# Reading the interface of a GlpE minibinder

The surface covered by this binder, on the bacterial thiosulfate sulfurtransferase GlpE, is a patchwork of helices and loops bearing aromatic, polar and charged side chains. The binder is a helical protein of 93 residues. All structures and binding outcomes described here are computed, not measured.

Target sequence: MEDSMQAAYAGDRSVTEVFESLKADSSATLVDVRTNAEWTFVGIPDLSMIGKEVVLAEWQGFPSNGPHEGFANQLSDALMQKGLDQNAAIFFLCRSGVRSKAAAIAMTALGYKKCYNIANGFEGGHDAEGHRGSVSGWKAQGLPWSQG

Starting binder sequence: SYKEKIEKLFSQLSKSQKFYVTVLVQDHLDEIQEDPEILKMSEEEMKEYVKRLKKGNEHLIKTEKVPKKGLDKALEKIIILVFKLVKELVESQ

A model of the two together, with the target as the first chain:
């Protein structure tokens, strides 16, 4: 039997492409892998107007060091409970695209076929004054979000 | 250990201070992963780095009304300890 080599994940997508995919594909799902502190302090995408909820799953927490043990299996269980199989398009979001890329790779290794990293994440890069959220990312593109 | 020192400092913060510090630590960790040259910084350079990290997140202090007492000193210590922990882990590979 020939070994098959698969890409580490399905690739990057812009926040605009992601929002359009979430509108167009009923099984497409957004997973936010930031910490609870970030969800609280920075905000979360609001998909209610397209009839969807963001799946919240911390990739890693602080002060613990490194990824949460069992992240991939726990997320897979949560996705299956929502009626999604491994062919569903899953878009991973973090602050700027670093943690979400790692999460997309982990879920691809578990057998998910369409794991995308959301380029620039929720807050993107820094502006000339050193502030995030105004240059790139979900917030800067004016996509819907809420803050708790 | 660095981890134990971090946990002790973190445990002494208020809830909103913990959230603020968590956001900045995750920002720090993300930046190290994208630019490993940060691990080559001296402690003096890291103190300047902490100022830039705070500037990039300064709006959170105002928006969330985070208490400032003891925060800056704890944050600087925690960020430097996280830097040392990551550097130690990378060098032990």
């Amino acid at each position: 039997m020939e070994d098959s080599m698969q890409a580490a994940y399905a690739g990057d997508r812009s926040v605009t492409e992601v929002f359009e995919s979430l509108k167009a594909d009923s099984s497409a799902t957004l997973v936010d892998v930031r910490t609870n502190a970030e969800w609280t302090f920075v905000g979360i995408p609001d998909l209610s107007m397209i009839g969807k909820e963001v799946v919240l799953a911390e990739w890693q927490g602080f002060p613990s060091n490194g990824p949460h043990e069992g992240f991939a299996n726990q997320l897979s269980d949560a996705l299956m409970q929502k009626g999604l199989d491994q062919n569903a398009a899953i878009f991973f979001l973090c602050r700027s695209g670093v943690r979400s890329k790692a999460a997309a790779i982990a879920m691809t290794a578990l057998g998910y076929k369409k794991c995308y990293n959301i380029a620039n994440g929720f807050e993107g890069g820094h502006d000339a004054e050193g502030h995030r959220g105004s240059v790139s990312g979900w917030k800067a593109q004016g996509l819907p979000w809420s803050q708790g | 250990s660095y981890k134990e020192k971090i946990e002790k400092l973190f445990s002494q913060l208020s809830k909103s201070q913990k959230f603020y510090v968590t956001v900045l630590v995750q920002d720090h960790l993300d930046e190290i992963q994208e630019d490993p040259e940060i691990l080559k910084m001296s402690e003096e350079e890291m103190k300047e780095y902490v100022k830039r990290l705070k500037k990039g997140n300064e709006h959170l202090i105002k928006t969330e009304k985070v208490p400032k007492k003891g925060l800056d000193k704890a944050l600087e210590k925690i960020i430097i300890l996280v830097f040392k922990l990551v550097k130690e882990l990378v060098e032990s590979q």

Each mutant is made from, and compared with, the best design so far, called the reference. The starting binder is the first reference, and mutations always belong to the binder.

## K55R

Q: What happens when arginine replaces lysine at position 55, in helix 4?

A: The mutant ranks about the same, so the reference stays. K55 only grazes target E129, G130 and H131, whereas R55 rests against E129 and G130. The positive charge is preserved, and the closer contact brings no predicted benefit.

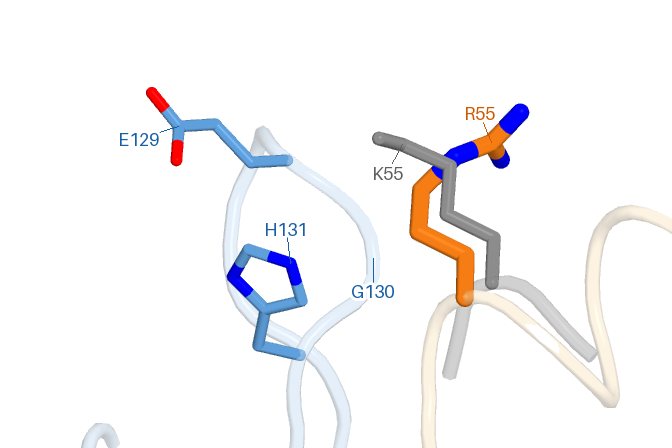
K55R beside target E129, G130 and H131, with the old side chain in gray, the new one in orange and target residues in blue. Here and below, any dashes link polar atoms that lie close in one sampled model; a bond that most other predictions lack is treated as absent in the text.

## Q26D

Q: How does the binder fare with Q26D in helix 2?

A: The mutation is computed to be roughly neutral and is not kept. Q26 lies against target T35 and R99 and hydrogen-bonds to Q60 and R99. The shorter aspartate instead hydrogen-bonds to target T35 and sits close to the like-charged E38. Elsewhere, binder V23 and D27 gain contacts with target R95, while binder D30 leaves target V98. These changes may offset one another, or the glutamine's hydrogen bonds may be worth little.

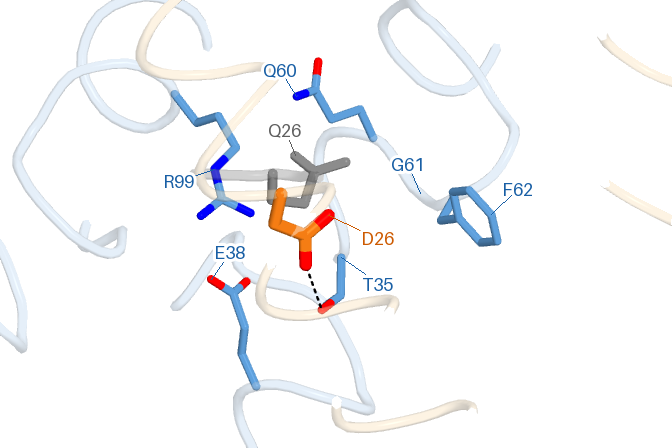
Q26D among target T35, E38, Q60 and R99.

## F10I, Y20G and E34R

Q: What follows from combining F10I in helix 1 with Y20G and E34R in helix 2?

A: The mutant ranks far worse and is set aside. In the reference, F10 lies against target F62 and P63, Y20 brushes target F41, and E34 meets target V98. The mutant cannot be placed reliably, so its contacts are unknown. Losing an aromatic ring, loosening a helix with glycine and reversing a charge could each contribute.

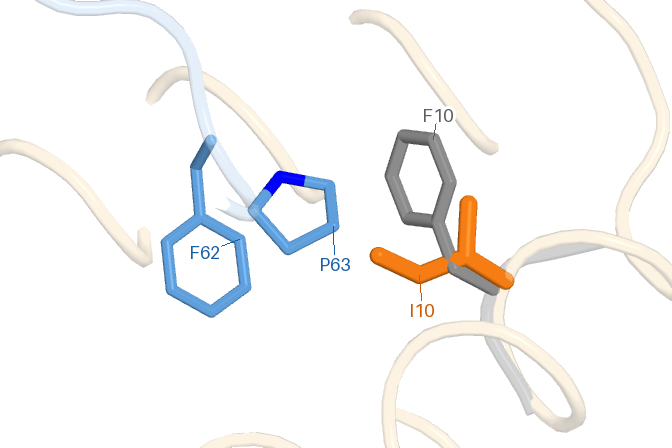
F10I beside target F62 and P63.

## D30W, N57E and E64P

Q: How do D30W in helix 2 and N57E and E64P in helix 4 perform together?

A: They underperform badly in silico, and the reference stands. No dependable complex emerges. The mutations replace residues that form a salt bridge to target R99 (D30), a hydrogen bond to target R95 (N57), and contacts with target F41 and Q147 (E64). Proline can also disrupt a helix, but no single mutation can be blamed.

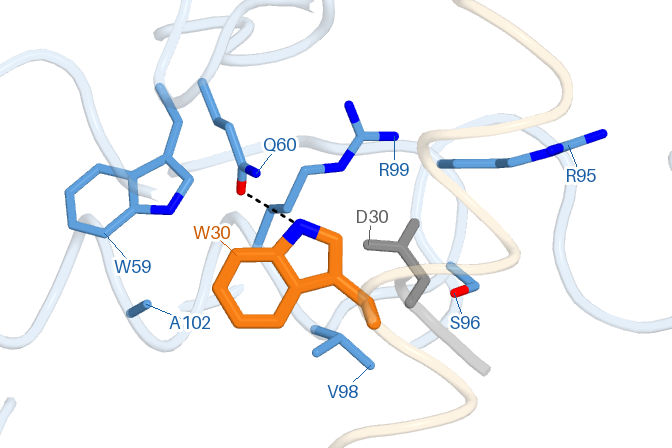
D30W near target R95, S96, V98 and R99.

## L89I

Q: Does L89I, in helix 5, change the prediction?

A: The ranking hardly moves, and leucine stays. L89 makes only glancing contact with target N65, and I89 has no consistent partner on the target. Exchanging similar hydrophobic residues at the rim probably leaves little at stake.

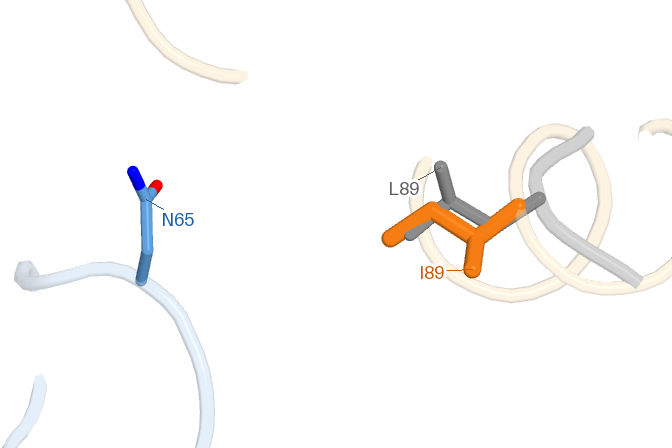
L89I beside target N65.

## Q26M

Q: What does methionine do in place of glutamine at position 26 of helix 2?

A: The mutant is predicted to bind far better and becomes the reference. M26 gives up the glutamine's hydrogen bonds and nestles among target T35, E38, Q60 and R99. Binder V23 also gains contact with target F41, and binder V82 with target F62.

Polar and charged residues have nonpolar carbon segments, and a flexible methionine can fit against them without the cost of stripping water from an amide. Since Q26D loses the same hydrogen bonds with little effect, fit seems to matter more here than those bonds do.

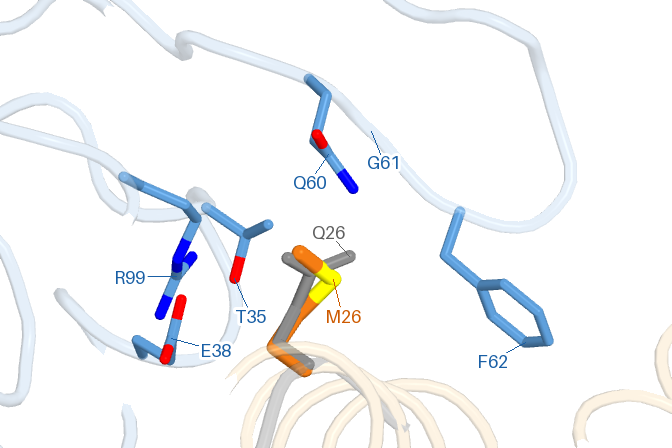
Q26M among target T35, E38, Q60 and R99.

## D27W

Q: With M26 in place, what is the effect of D27W next to it?

A: By the model, this mutant is far less likely to bind, so D27 stays. The aspartate forms salt bridges with target R95 and R132, while the tryptophan mutant has no trustworthy bound arrangement. A bulky neutral ring cannot balance those arginines' charges and may crowd them.

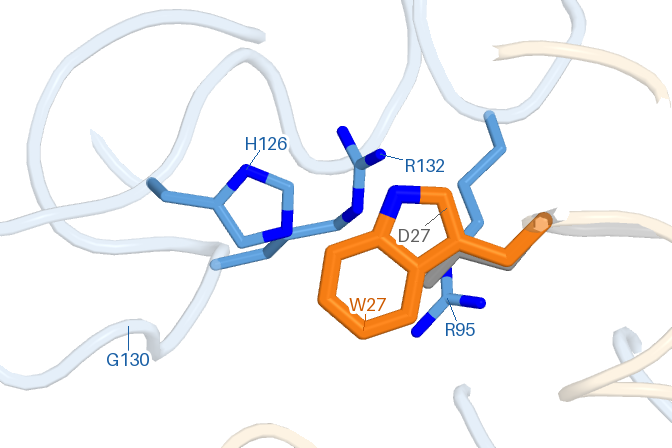
D27W laid onto the reference's pose, near target R95, H126 and R132.

## E58D

Q: How does shortening an acidic side chain in helix 4, through E58D, affect the design?

A: It performs about equally in silico and is not carried forward. Either acid hydrogen-bonds to target H131, suggesting that this contact tolerates both lengths. Binder M26 loses its contact with target Q60 at no evident cost.

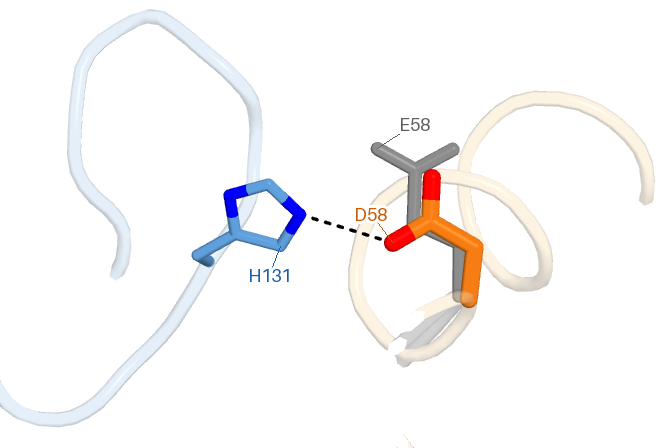
E58D beside target H131.

## D30I

Q: What comes of D30I in helix 2?

A: The mutation is computed to be strongly unfavorable and is dropped. D30 touches target V98 and forms a salt bridge with target R99; with isoleucine, the binder's placement becomes uncertain. Although isoleucine might suit a neighboring valine, it offers arginine no opposite charge. A need for that charge would also fit the earlier mutant containing D30W.

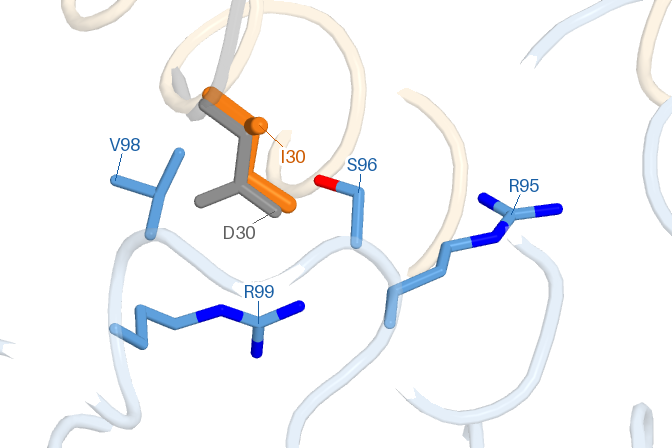
D30I laid onto the reference's pose, near target R95, V98 and R99.

## F19Y, E31R and E58L

Q: Where does a mutant with F19Y and E31R in helix 2 and E58L in helix 4 rank?

A: It ranks worse, leaving the reference unchanged. Y19 retains the contacts with target A37, T40 and F41 and adds a hydrogen bond to N36. R31 hydrogen-bonds to target H126, but replaces a salt bridge to target R132 with a close approach of like charges. L58 loses the hydrogen bond to target H131. Repulsion is a plausible cause, though it is not tested alone.

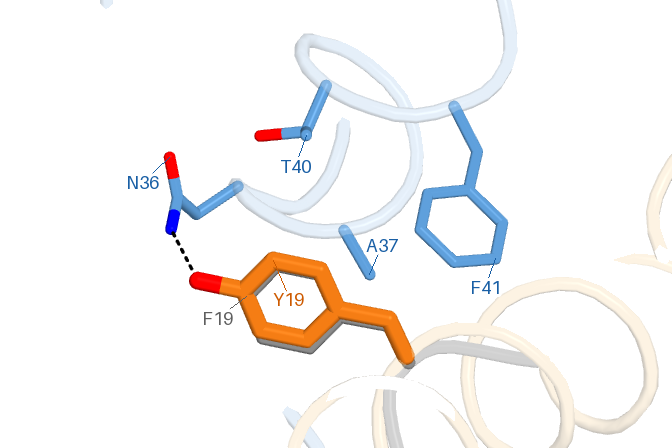
F19Y beside target N36, A37, T40 and F41.

## F19I, N57D and E58N

Q: What if F19I in helix 2 accompanies N57D and E58N in helix 4?

A: The combination is predicted to bind worse and is not kept. I19 still meets target A37 and F41 but no longer T40. D57 loses the hydrogen bond to target R95, and N58 touches target H131 without hydrogen-bonding. Binder E64 also slips off target F41. New links from binder V23 and D30 to target R95 apparently do not compensate.

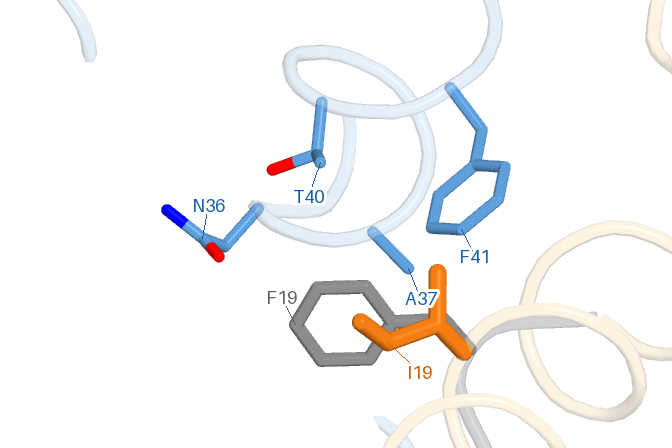
F19I beside target N36, A37, T40 and F41.

## V23A

Q: How does the design respond to V23A in helix 2?

A: It underperforms by a wide margin in silico, so valine stays. V23 fits against target A37, E38 and F41. Alanine loses these contacts, and binder M26 loses target Q60. A backbone hydrogen bond from A23 to target R95 appears, as does contact between binder Y20 and target F41, but the smaller side chain probably leaves a costly gap.

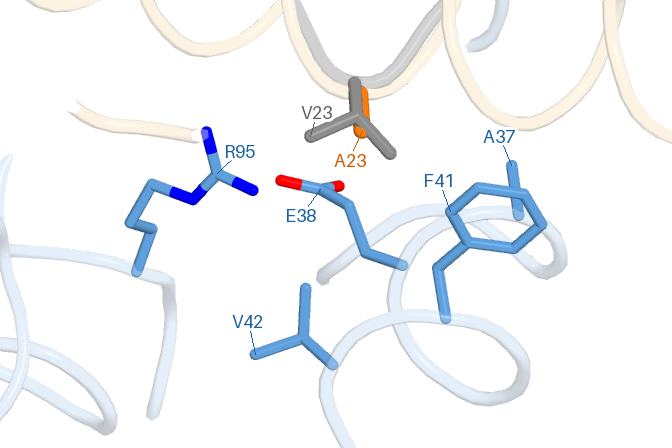
V23A among target A37, E38, F41 and R95.

## V21W, M26W and E34M

Q: What is the joint effect of V21W, M26W and E34M, all in helix 2?

A: The mutant ranks far worse and is discarded. Each position keeps its target partners: W21 skims F62, W26 meets T35, E38, Q60 and R99, and M34 touches V98. Elsewhere, binder D27 trades its salt bridge with target R95 for a hydrogen bond to H126, and binder I78 loses target F62. Added bulk may strain the fit, but the contacts do not clearly explain so large a drop.

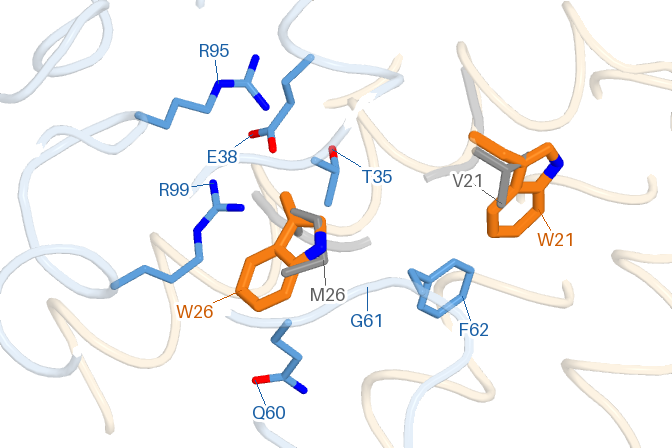
M26W and V21W with target T35, E38, Q60, F62 and R99.

## F10Y, D27E and T63R

Q: How do F10Y in helix 1, D27E in helix 2 and T63R in helix 4 fare together?

A: The mutant outperforms the reference in silico and replaces it, with M26 retained. Y10 keeps the ring contacts with target F62 and P63. E27 preserves the salt bridges to target R95 and R132, now also lying against those residues and hydrogen-bonding to H126. R63 touches and hydrogen-bonds to target Q147, whereas T63 has no lasting contact. Greater reach may help, but the credit cannot be divided among the mutations.

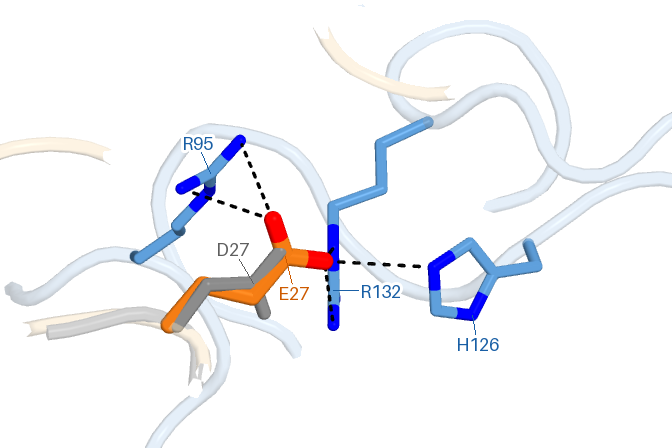
D27E among target R95, H126 and R132.

## F19W, Y20F and M26L

Q: What happens when helix 2 receives F19W, Y20F and M26L?

A: The model makes binding far less likely, and none is kept. In the reference, F19 covers target A37, T40 and F41, Y20 grazes target F41, and M26 sits among target T35, E38, Q60 and R99. The mutant yields no reliable complex for comparison. Tryptophan may be too large, or branched leucine may fit less well than methionine.

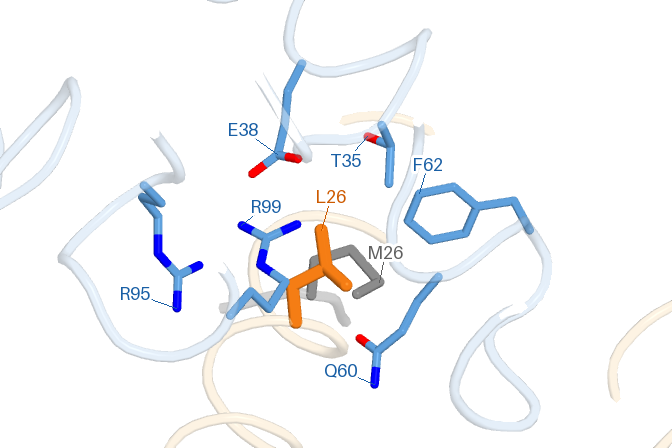
M26L among target T35, E38, Q60 and R99.

## K3Q

Q: What does K3Q do near the start of helix 1?

A: It is computed to be favorable, and the mutant becomes the reference. K3 only brushes target P63 and N65, while Q3 hydrogen-bonds to the backbone of P63, perhaps steadying this edge of the interface. The salt bridge to target R95 shifts from binder E27 to D30, and binder T22 loses target F62, so the effect may not be purely local.

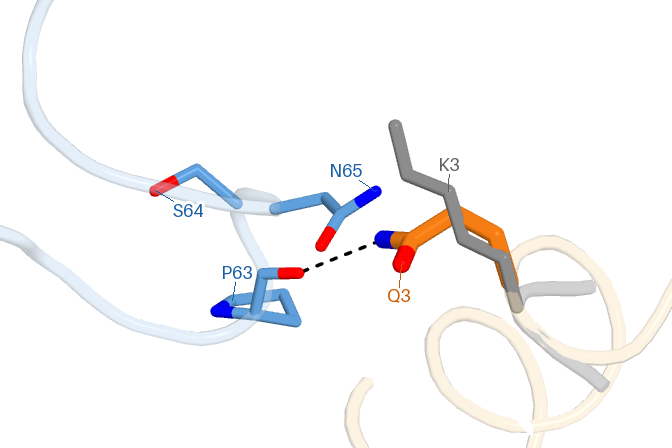
K3Q beside target P63, S64 and N65.

## What GlpE wants from a binder

The best design carries K3Q, F10Y, Q26M, D27E and T63R. It ranks far better than the start, and its interface is predicted with confidence.

Final binder sequence: SYQEKIEKLYSQLSKSQKFYVTVLVMEHLDEIQEDPEILKMSEEEMKEYVKRLKKGNEHLIKREKVPKKGLDKALEKIIILVFKLVKELVESQ

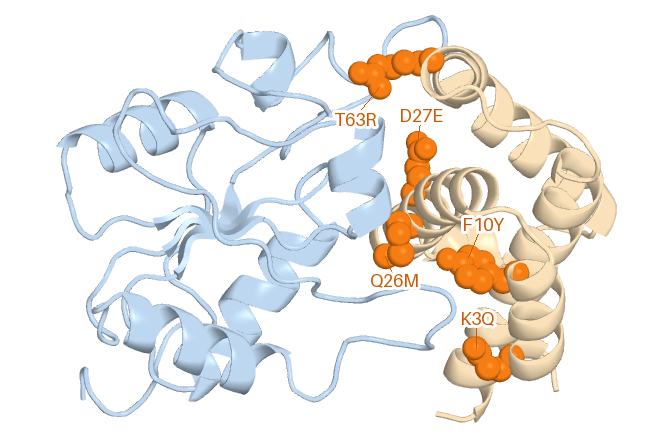
The whole final complex, with the target in pale blue, the binder in pale orange and side chains that differ from the start as orange spheres.

The predictions favor an interface built around binder helix 2. Its best-supported features are valine at 23, filling the space beside target A37, E38 and F41, and flexible, nonpolar methionine at 26. Acidic residues at 27 and 30 complement target R95, R99 and R132. Phenylalanine at 19 and an acid at 31 also appear suitable, though that evidence comes only from combined mutations.

Around this center, the predictions favor glutamine at binder position 3 and are compatible with an aromatic ring at 10, against target F62 and P63, and arginine at 63, reaching target Q147. Conservative swaps at binder positions 55, 58 and 89 make little difference.

The predictions most clearly disfavor shrinking position 23 to alanine or replacing the acids at 27 and 30 with hydrophobic residues. Tryptophan or leucine at 26 and a positive charge at 31 also warrant caution, although each appears only alongside other mutations.